# Exploring substitutions in a minibinder against a tick synaptobrevin-like protein

The target is a putative synaptobrevin/VAMP-like protein from Ixodes ricinus: MGPIEYVAVARGTVVLVSHQETGAHFDYLVEDVLRDIPTGAEFKTTRPRGGFTFHLLVGGDLVFVCATSPDASLHVAFQCLAQVKERFLLGSLPVRAQVAEQHELDRDFGSVAAEIMSRCNEGQSKES

The starting binder has 63 residues: SSFWVELMLPDGIILELDVEGKPNEDGKPELYFKSNNPKYDKKDLIAILAAYGFGDELKRMLQ

The two are predicted to dock like this:
């Protein structure tokens, strides 16, 4: 089991799509984290919350999020988020993201998020 | 309370910060910074963070 347990894409505080391996209440935690995050600039940041480290790649109106165990590599987490961002931005989803409701994009992107999360976790295991 | 942040400054320099709010020697809340760039002092870092929208979070860390 790799360090990344949750991946999401949000508009402001609205989670548009997420994927998780466990039954933990990640959406609640990430919504709380997102309330503190300024938008309009581009940056990377982390927030400890609920026994996890939330990693946030902030770009424009979108926030790319993953949650990891506290000792996970920042590099691994942000490389995962860069891949999520790249895949999310390639198609028509960014236009839909401007008006989508909470979890409206799960069926459109959830499996892609899952594939990226799994691949990033397996790469971490192989390299360590 | 603490957080990590990586900002891209207008001159293209990457500023990486650990930000912590904790009591000083007198027991008063104070901000402490660890930075990858020693030329920015505490006042500079507060101003930069406020410009990126972190002003309210910094104020909350001082409560």
């Amino acid at each position: 089991m790799g360090p990344i347990e949750y991946v999401a894409v949000a508009r402001g505080t609205v989670v548009l799509v997420s994927h998780q391996e466990t039954g933990a209440h990640f959406d609640y935690l990430v919504e709380d984290v997102l309330r503190d995050i300024p938008t309009g600039a581009e940056f990377k940041t982390t927030r400890p919350r609920g026994g996890f480290t939330f990693h946030l790649l902030v770009g424009g109106d979108l926030v790319f999020v993953c949650a990891t165990s506290p000792d996970a590599s920042l590099h691994v987490a942000f490389q995962c988020l860069a891949q999520v961002k790249e895949r999310f931005l390639l198609g028509s989803l960014p236009v839909r993201a401007q008006v989508a409701e909470q979890h409206e994009l799960d069926r459109d992107f959830g499996s892609v998020a899952a594939e990226i999360m799994s691949r990033c976790n397996e790469g971490q295991s192989k390299e360590s | 309370s603490s957080f990590w942040v990586e900002l891209m400054l207008p001159d293209g320099i990457i500023l990486e910060l650990d930000v912590e709010g904790k009591p000083n020697e007198d027991g008063k809340p104070e901000l402490y910074f660890k930075s990858n760039n020693p030329k920015y002092d505490k006042k500079d870092l507060i101003a930069i963070l406020a410009a990126y929208g972190f002003g309210d979070e910094l104020k909350r860390m001082l409560q």

The site centres on a target strand running from A41 to P48, with D36, I37 and P38 just before it and the helical residues L74 and F78 nearby. The binder's first strand pairs with this strand through backbone hydrogen bonds, W4 to target T46 and E6 to target K44. On one face, binder W4 reaches target L74 and F78. On the other, binder F3 lies against target R47, while binder V5 and L7 meet target F43. The binder's helices add Y52, F54, E57 and R60 to the interface.

All structures here, and all judgments of whether binding rises, falls or holds, are computed rather than measured. Each variant is compared with its parent, the best design up to that point.

## 1. F3->W/F54->H

Relative to the parent, F3->W/F54->H probably binds far worse. In the parent, binder F3 rests on target R47, and binder F54 covers target P38 and F43. The variant cannot be placed reliably, so its contacts are unknown. Tryptophan may be too bulky, or histidine too polar for that hydrophobic patch. The starting design remains the parent.

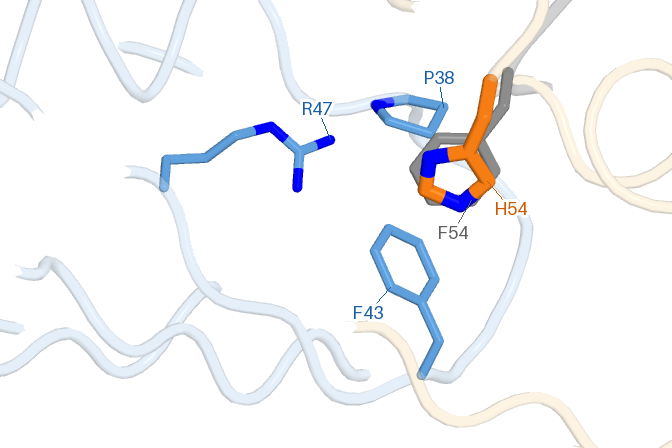
F54->H is shown with the old side chain in gray, the new one in orange, and target P38, F43 and R47 in blue. Throughout, dashed lines are the polar contacts of just the one model drawn; a bond that most other predictions lack is treated as absent in the text.

## 2. Y52->R/F54->W

Under Y52->R/F54->W, the predicted affinity moves downward. Binder W54 still covers target P38 and F43, but R52 gives up the tyrosine's packing against target A41 and only grazes P38. Trading a ring for a flexible, charged chain may cost useful surface, although the larger W54 could also contribute. Neither substitution is kept.

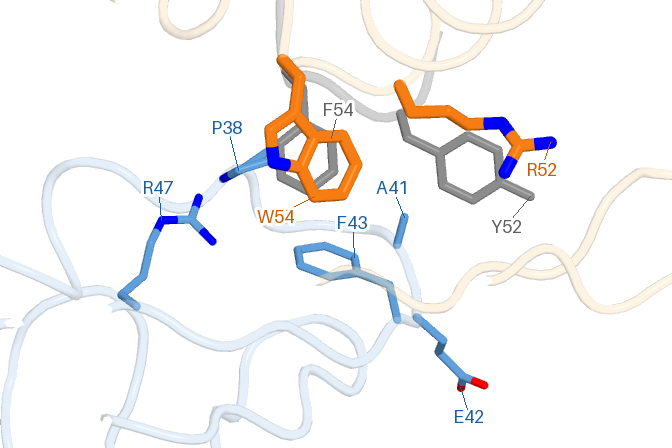
Y52->R and F54->W appear beside target P38, A41, E42, F43 and R47.

## 3. M8->E/L45->A

In the M8->E/L45->A variant, recognition of the target is predicted to improve over the parent. Binder position 8 lies in the first strand and position 45 in the first helix, and neither holds a lasting contact with the target before or after. The contacts do not explain the gain, which may arise within the binder's own fold. This variant becomes the parent.

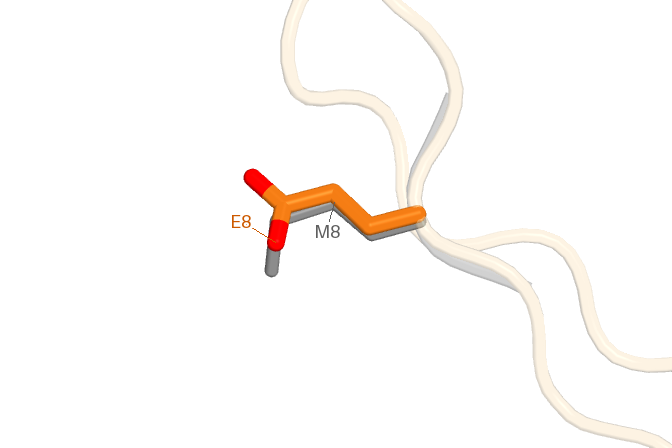
M8->E is shown with no target residue near enough to draw.

## 4. A51->S

Against the target, the A51->S variant is expected to perform better than the parent. Neither side chain engages the target steadily from this spot in the binder's first helix. Serine adds a small hydroxyl that might suit the solvent or the nearby backbone, but the interface offers no explanation. S51 is carried forward.

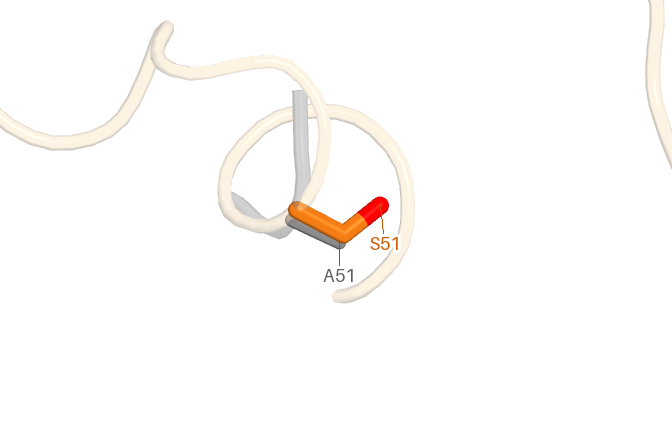
A51->S is shown without target residues, as none lies close by.

## 5. E6->I/L7->M/F54->V

The E6->I/L7->M/F54->V variant's modelled grip on the target is far looser than before. Binder I6 keeps the backbone hydrogen bond and packing with target K44, but cannot form glutamate's salt bridge. Binder M7 still meets target F43, as does the smaller V54, which no longer reaches P38. The bridge from binder R60 to target D36 also disappears. Any of these losses could matter, and the parent stands.

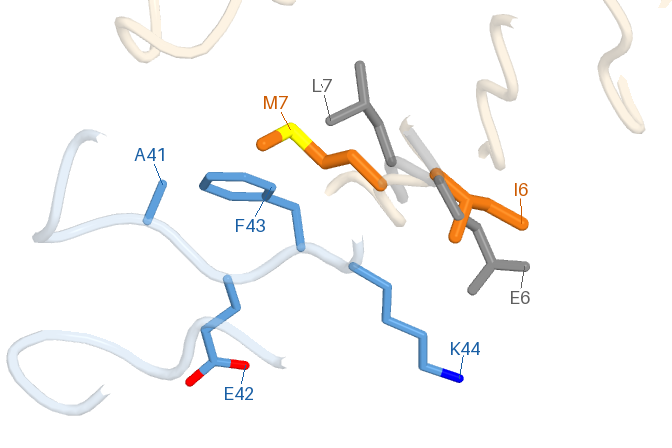
E6->I and L7->M are drawn alongside target A41, E42, F43 and K44.

## 6. L7->I/G53->M/R60->M

L7->I/G53->M/R60->M is predicted to render the binder far less potent at binding than the parent. No trustworthy bound structure emerges. In the parent, L7 touches target F43, the loop residue G53 brushes target P38, and R60 pairs with target D36. Methionine cannot replace that charge pair, and the loop may need glycine's backbone freedom. All three substitutions are dropped.

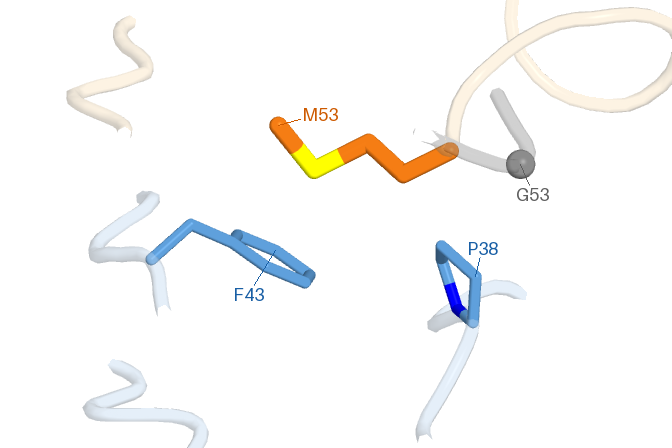
G53->M is seen near target P38 and F43.

## 7. S1->D/E57->L

Compared with the parent, S1->D/E57->L is computed to bind worse. At the binder's N-terminus, D1 gains a salt bridge to target R47, and neighbouring S2 gains a backbone hydrogen bond to the same residue. In the second helix, L57 removes a negative charge close to target D36, but sacrifices the salt bridge from E57 to R47 and only skims both target residues. A poorly seated leucine may cost more than the terminus gains. The parent is unchanged.

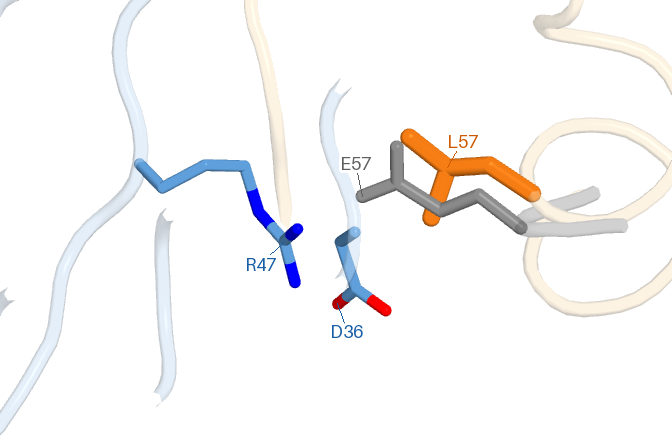
E57->L is shown with target D36 and R47.

## 8. S1->D/L17->I/E57->L

Under S1->D/L17->I/E57->L, the computed affinity moves upward. Binder D1 and S2 again engage target R47, but L57 now settles against target D36, while binder L7 loses its contact with target F43.

The only difference from the previous variant is L17->I, in the binder's second strand, so it tips the balance in this background. Since I17 has no stable target contact, it may act by adjusting the binder's internal packing. All three substitutions pass into the new parent.

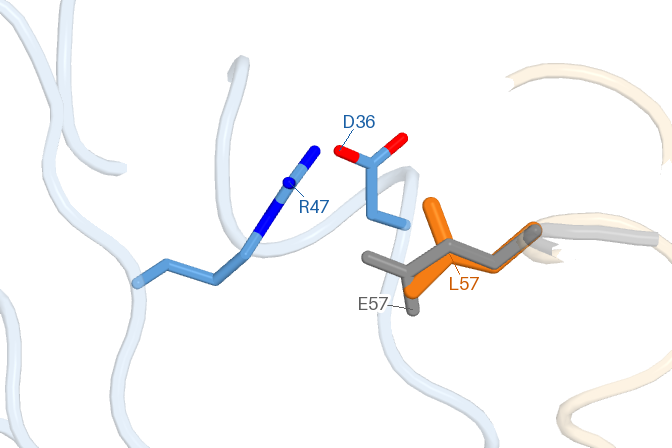
E57->L in this variant is drawn beside target D36 and R47.

## 9. D1->E/F54->Y

In the D1->E/F54->Y variant, predicted recognition is far poorer than in the parent. Binder E1 keeps the negative charge yet loses the bridge to target R47, suggesting that side-chain length matters. Binder Y54 retains the packing on target P38 and F43 and adds a hydrogen bond to T45, but binder V5 loses contact with that threonine. The new bond apparently does not compensate, and the variant is set aside.

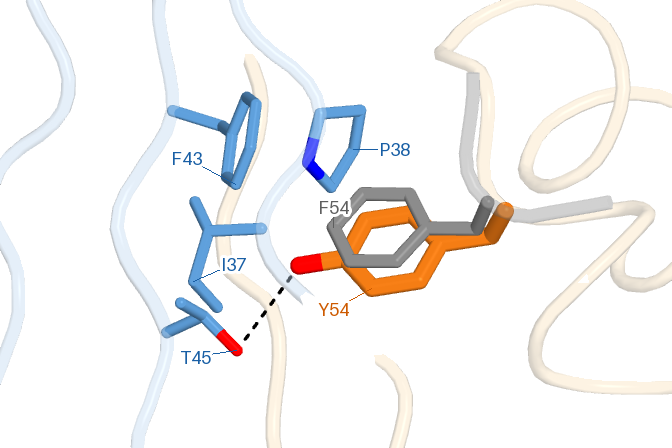
F54->Y appears among target I37, P38, F43 and T45.

## 10. E6->I

Against the target, the E6->I variant is predicted to perform far worse than the parent. The backbone hydrogen bond to target K44 survives, but the salt bridge and packing vanish, and binder W4 also loses contact with K44. This lone substitution suggests that glutamate both pairs with the lysine and holds it beside the tryptophan. E6 stays.

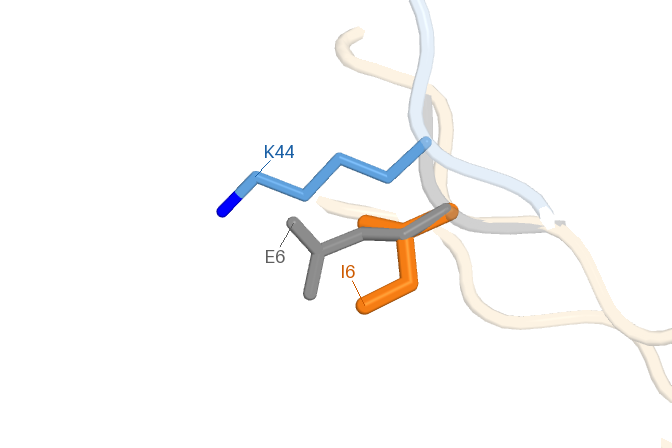
E6->I is shown opposite target K44.

## 11. F3->L/F54->G

The F3->L/F54->G variant's computed grip is much looser than the parent's. Its position on the target is too uncertain for contacts to be read. Leucine removes the flat ring that lay against target R47, while glycine leaves no side chain for target P38 and F43 and may weaken the binder's second helix. Neither is adopted.

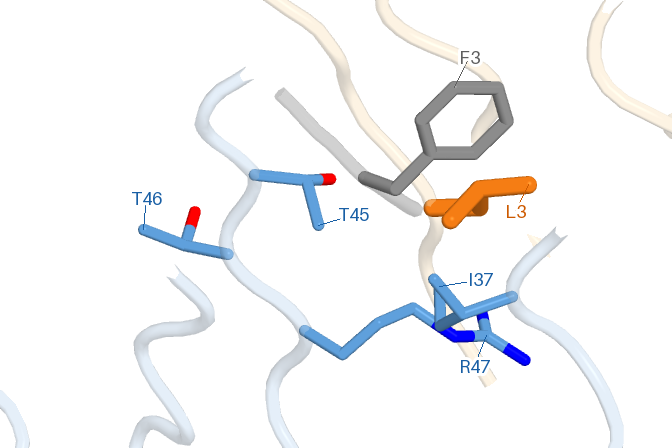
F3->L, with the variant overlaid on the parent's pose, is shown near target I37, T45, T46 and R47.

## 12. D1->Q/W4->Y

D1->Q/W4->Y is expected to leave the binder much less potent at binding the target. Neutral Q1 makes only glancing contact with target R47, where aspartate formed a salt bridge. Binder Y4 preserves the backbone hydrogen bonds and the packing on target T46 and L74, but lacks tryptophan's packing on K44, T45 and F78. Binder V5 also slips off T45. Both the smaller ring and the lost charge plausibly contribute, and the parent is retained.

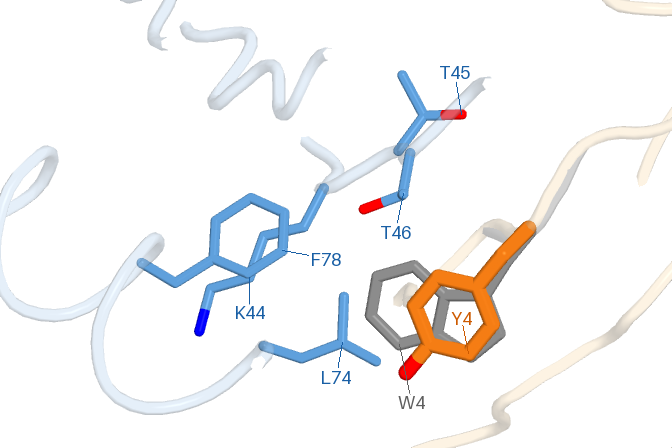
W4->Y is drawn with target K44, T45, T46, L74 and F78.

## 13. F3->L/F54->E

Relative to the parent, F3->L/F54->E is predicted to bind far worse. No dependable arrangement of the complex is found. Besides removing the ring that meets target R47, the variant would put a charge against the nonpolar target residues P38 and F43, where shedding water is likely to be costly. It is not carried forward.

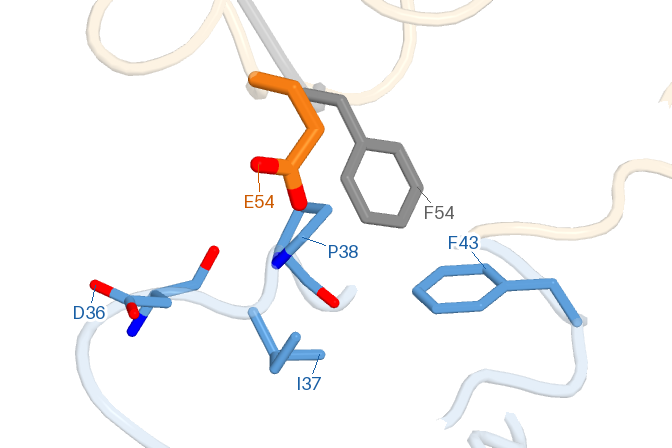
F54->E, with the variant superposed on the parent's pose, appears beside target D36, I37, P38 and F43.

## 14. S2->L/E6->M

Under S2->L/E6->M, the modelled affinity falls. Binder L2 keeps the backbone hydrogen bond to target R47 and adds packing against P48. Binder M6 maintains both backbone pairing and packing with target K44, but has no salt bridge. The drop is milder than with E6->I, perhaps because of the retained packing or the added L2 contact. The parent remains in place.

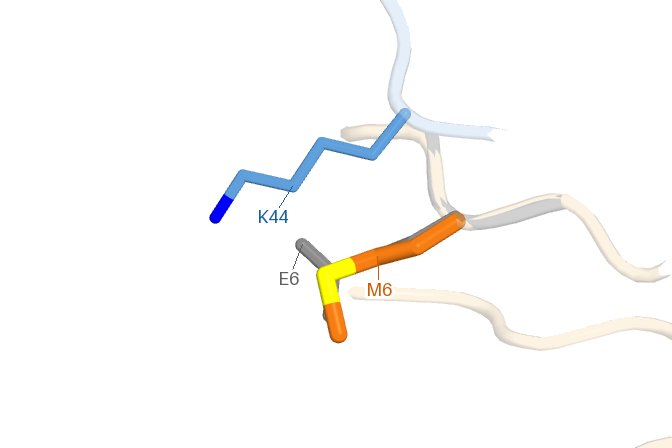
E6->M is shown next to target K44.

## 15. F3->Y

In the F3->Y variant, computed recognition of the target is far poorer than in the parent. Binder Y3 still lies against target R47 and now hydrogen-bonds to it. However, R47 loses its links to binder D1 and S2, and binder V5 loses its packing on target T45. The added hydroxyl seems to gain its bond at the expense of the surrounding network. F3 is kept.

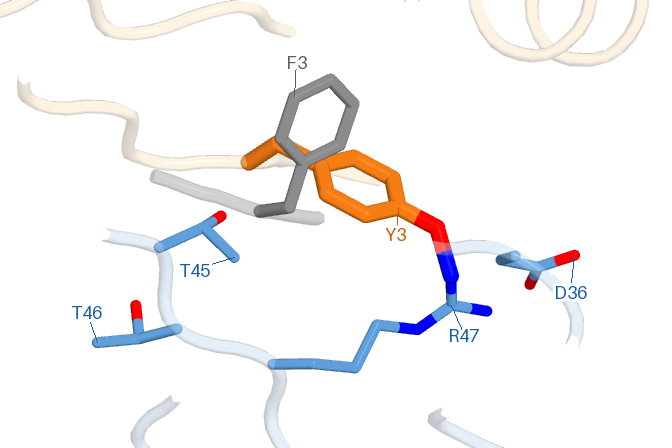
F3->Y is drawn with target D36, T45, T46 and R47.

## 16. F3->W/G53->S

Against the target, the F3->W/G53->S variant is expected to perform far worse than the parent. Its binding mode is unresolved, so any explanation is tentative. Tryptophan may crowd target R47, and serine may strain the binder loop that passes target P38. Both substitutions are discarded.

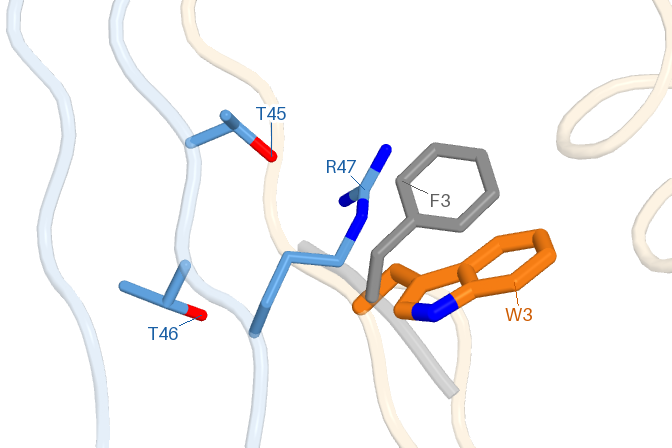
F3->W appears near target T45, T46 and R47.

## The resulting design

The best design overall is variant 8: DSFWVELELPDGIILEIDVEGKPNEDGKPELYFKSNNPKYDKKDAIAILASYGFGDLLKRMLQ

It carries S1->D/M8->E/L17->I/L45->A/A51->S/E57->L. It is predicted to bind far better than the starting design, and its interface is modelled with confidence.

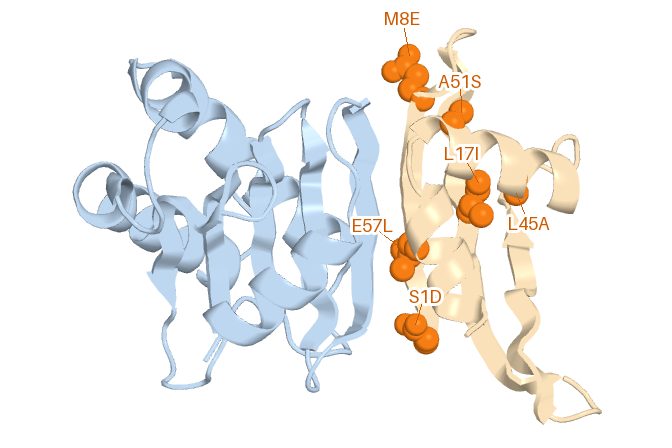
The whole final complex shows the target in pale blue and the binder in pale orange, with side chains that differ from the start as orange spheres.

## What this target wants from a binder

The predictions favor a binder strand paired with target K44 to T46, with side chains that reinforce the backbone bonds. Binder position 6 suits glutamate, which pairs with target K44, and position 3 suits phenylalanine against target R47. Single substitutions support both choices. Evidence from combined substitutions also favors a broad tryptophan at position 4, reaching target L74 and F78, and a short, acidic aspartate at position 1. Binder V5 adds packing on target F43 and T45, though it is never varied.

From the binder's helices, the favored arrangement places F54 over target P38 and F43, Y52 on target A41, and L57 and R60 at target D36. Every variant that replaces F54 fares worse, but each also changes another position. D1 and L57 come out ahead only when joined by I17, and the gains from M8->E/L45->A and A51->S likewise make residues outside the interface worth exploring.

The predictions argue against removing the charge at binder position 6 or adding a hydroxyl to F3 and, less directly, against shrinking W4 or putting small or polar residues at position 54. They also caution against valuing a new hydrogen bond before checking which neighbouring contacts it displaces.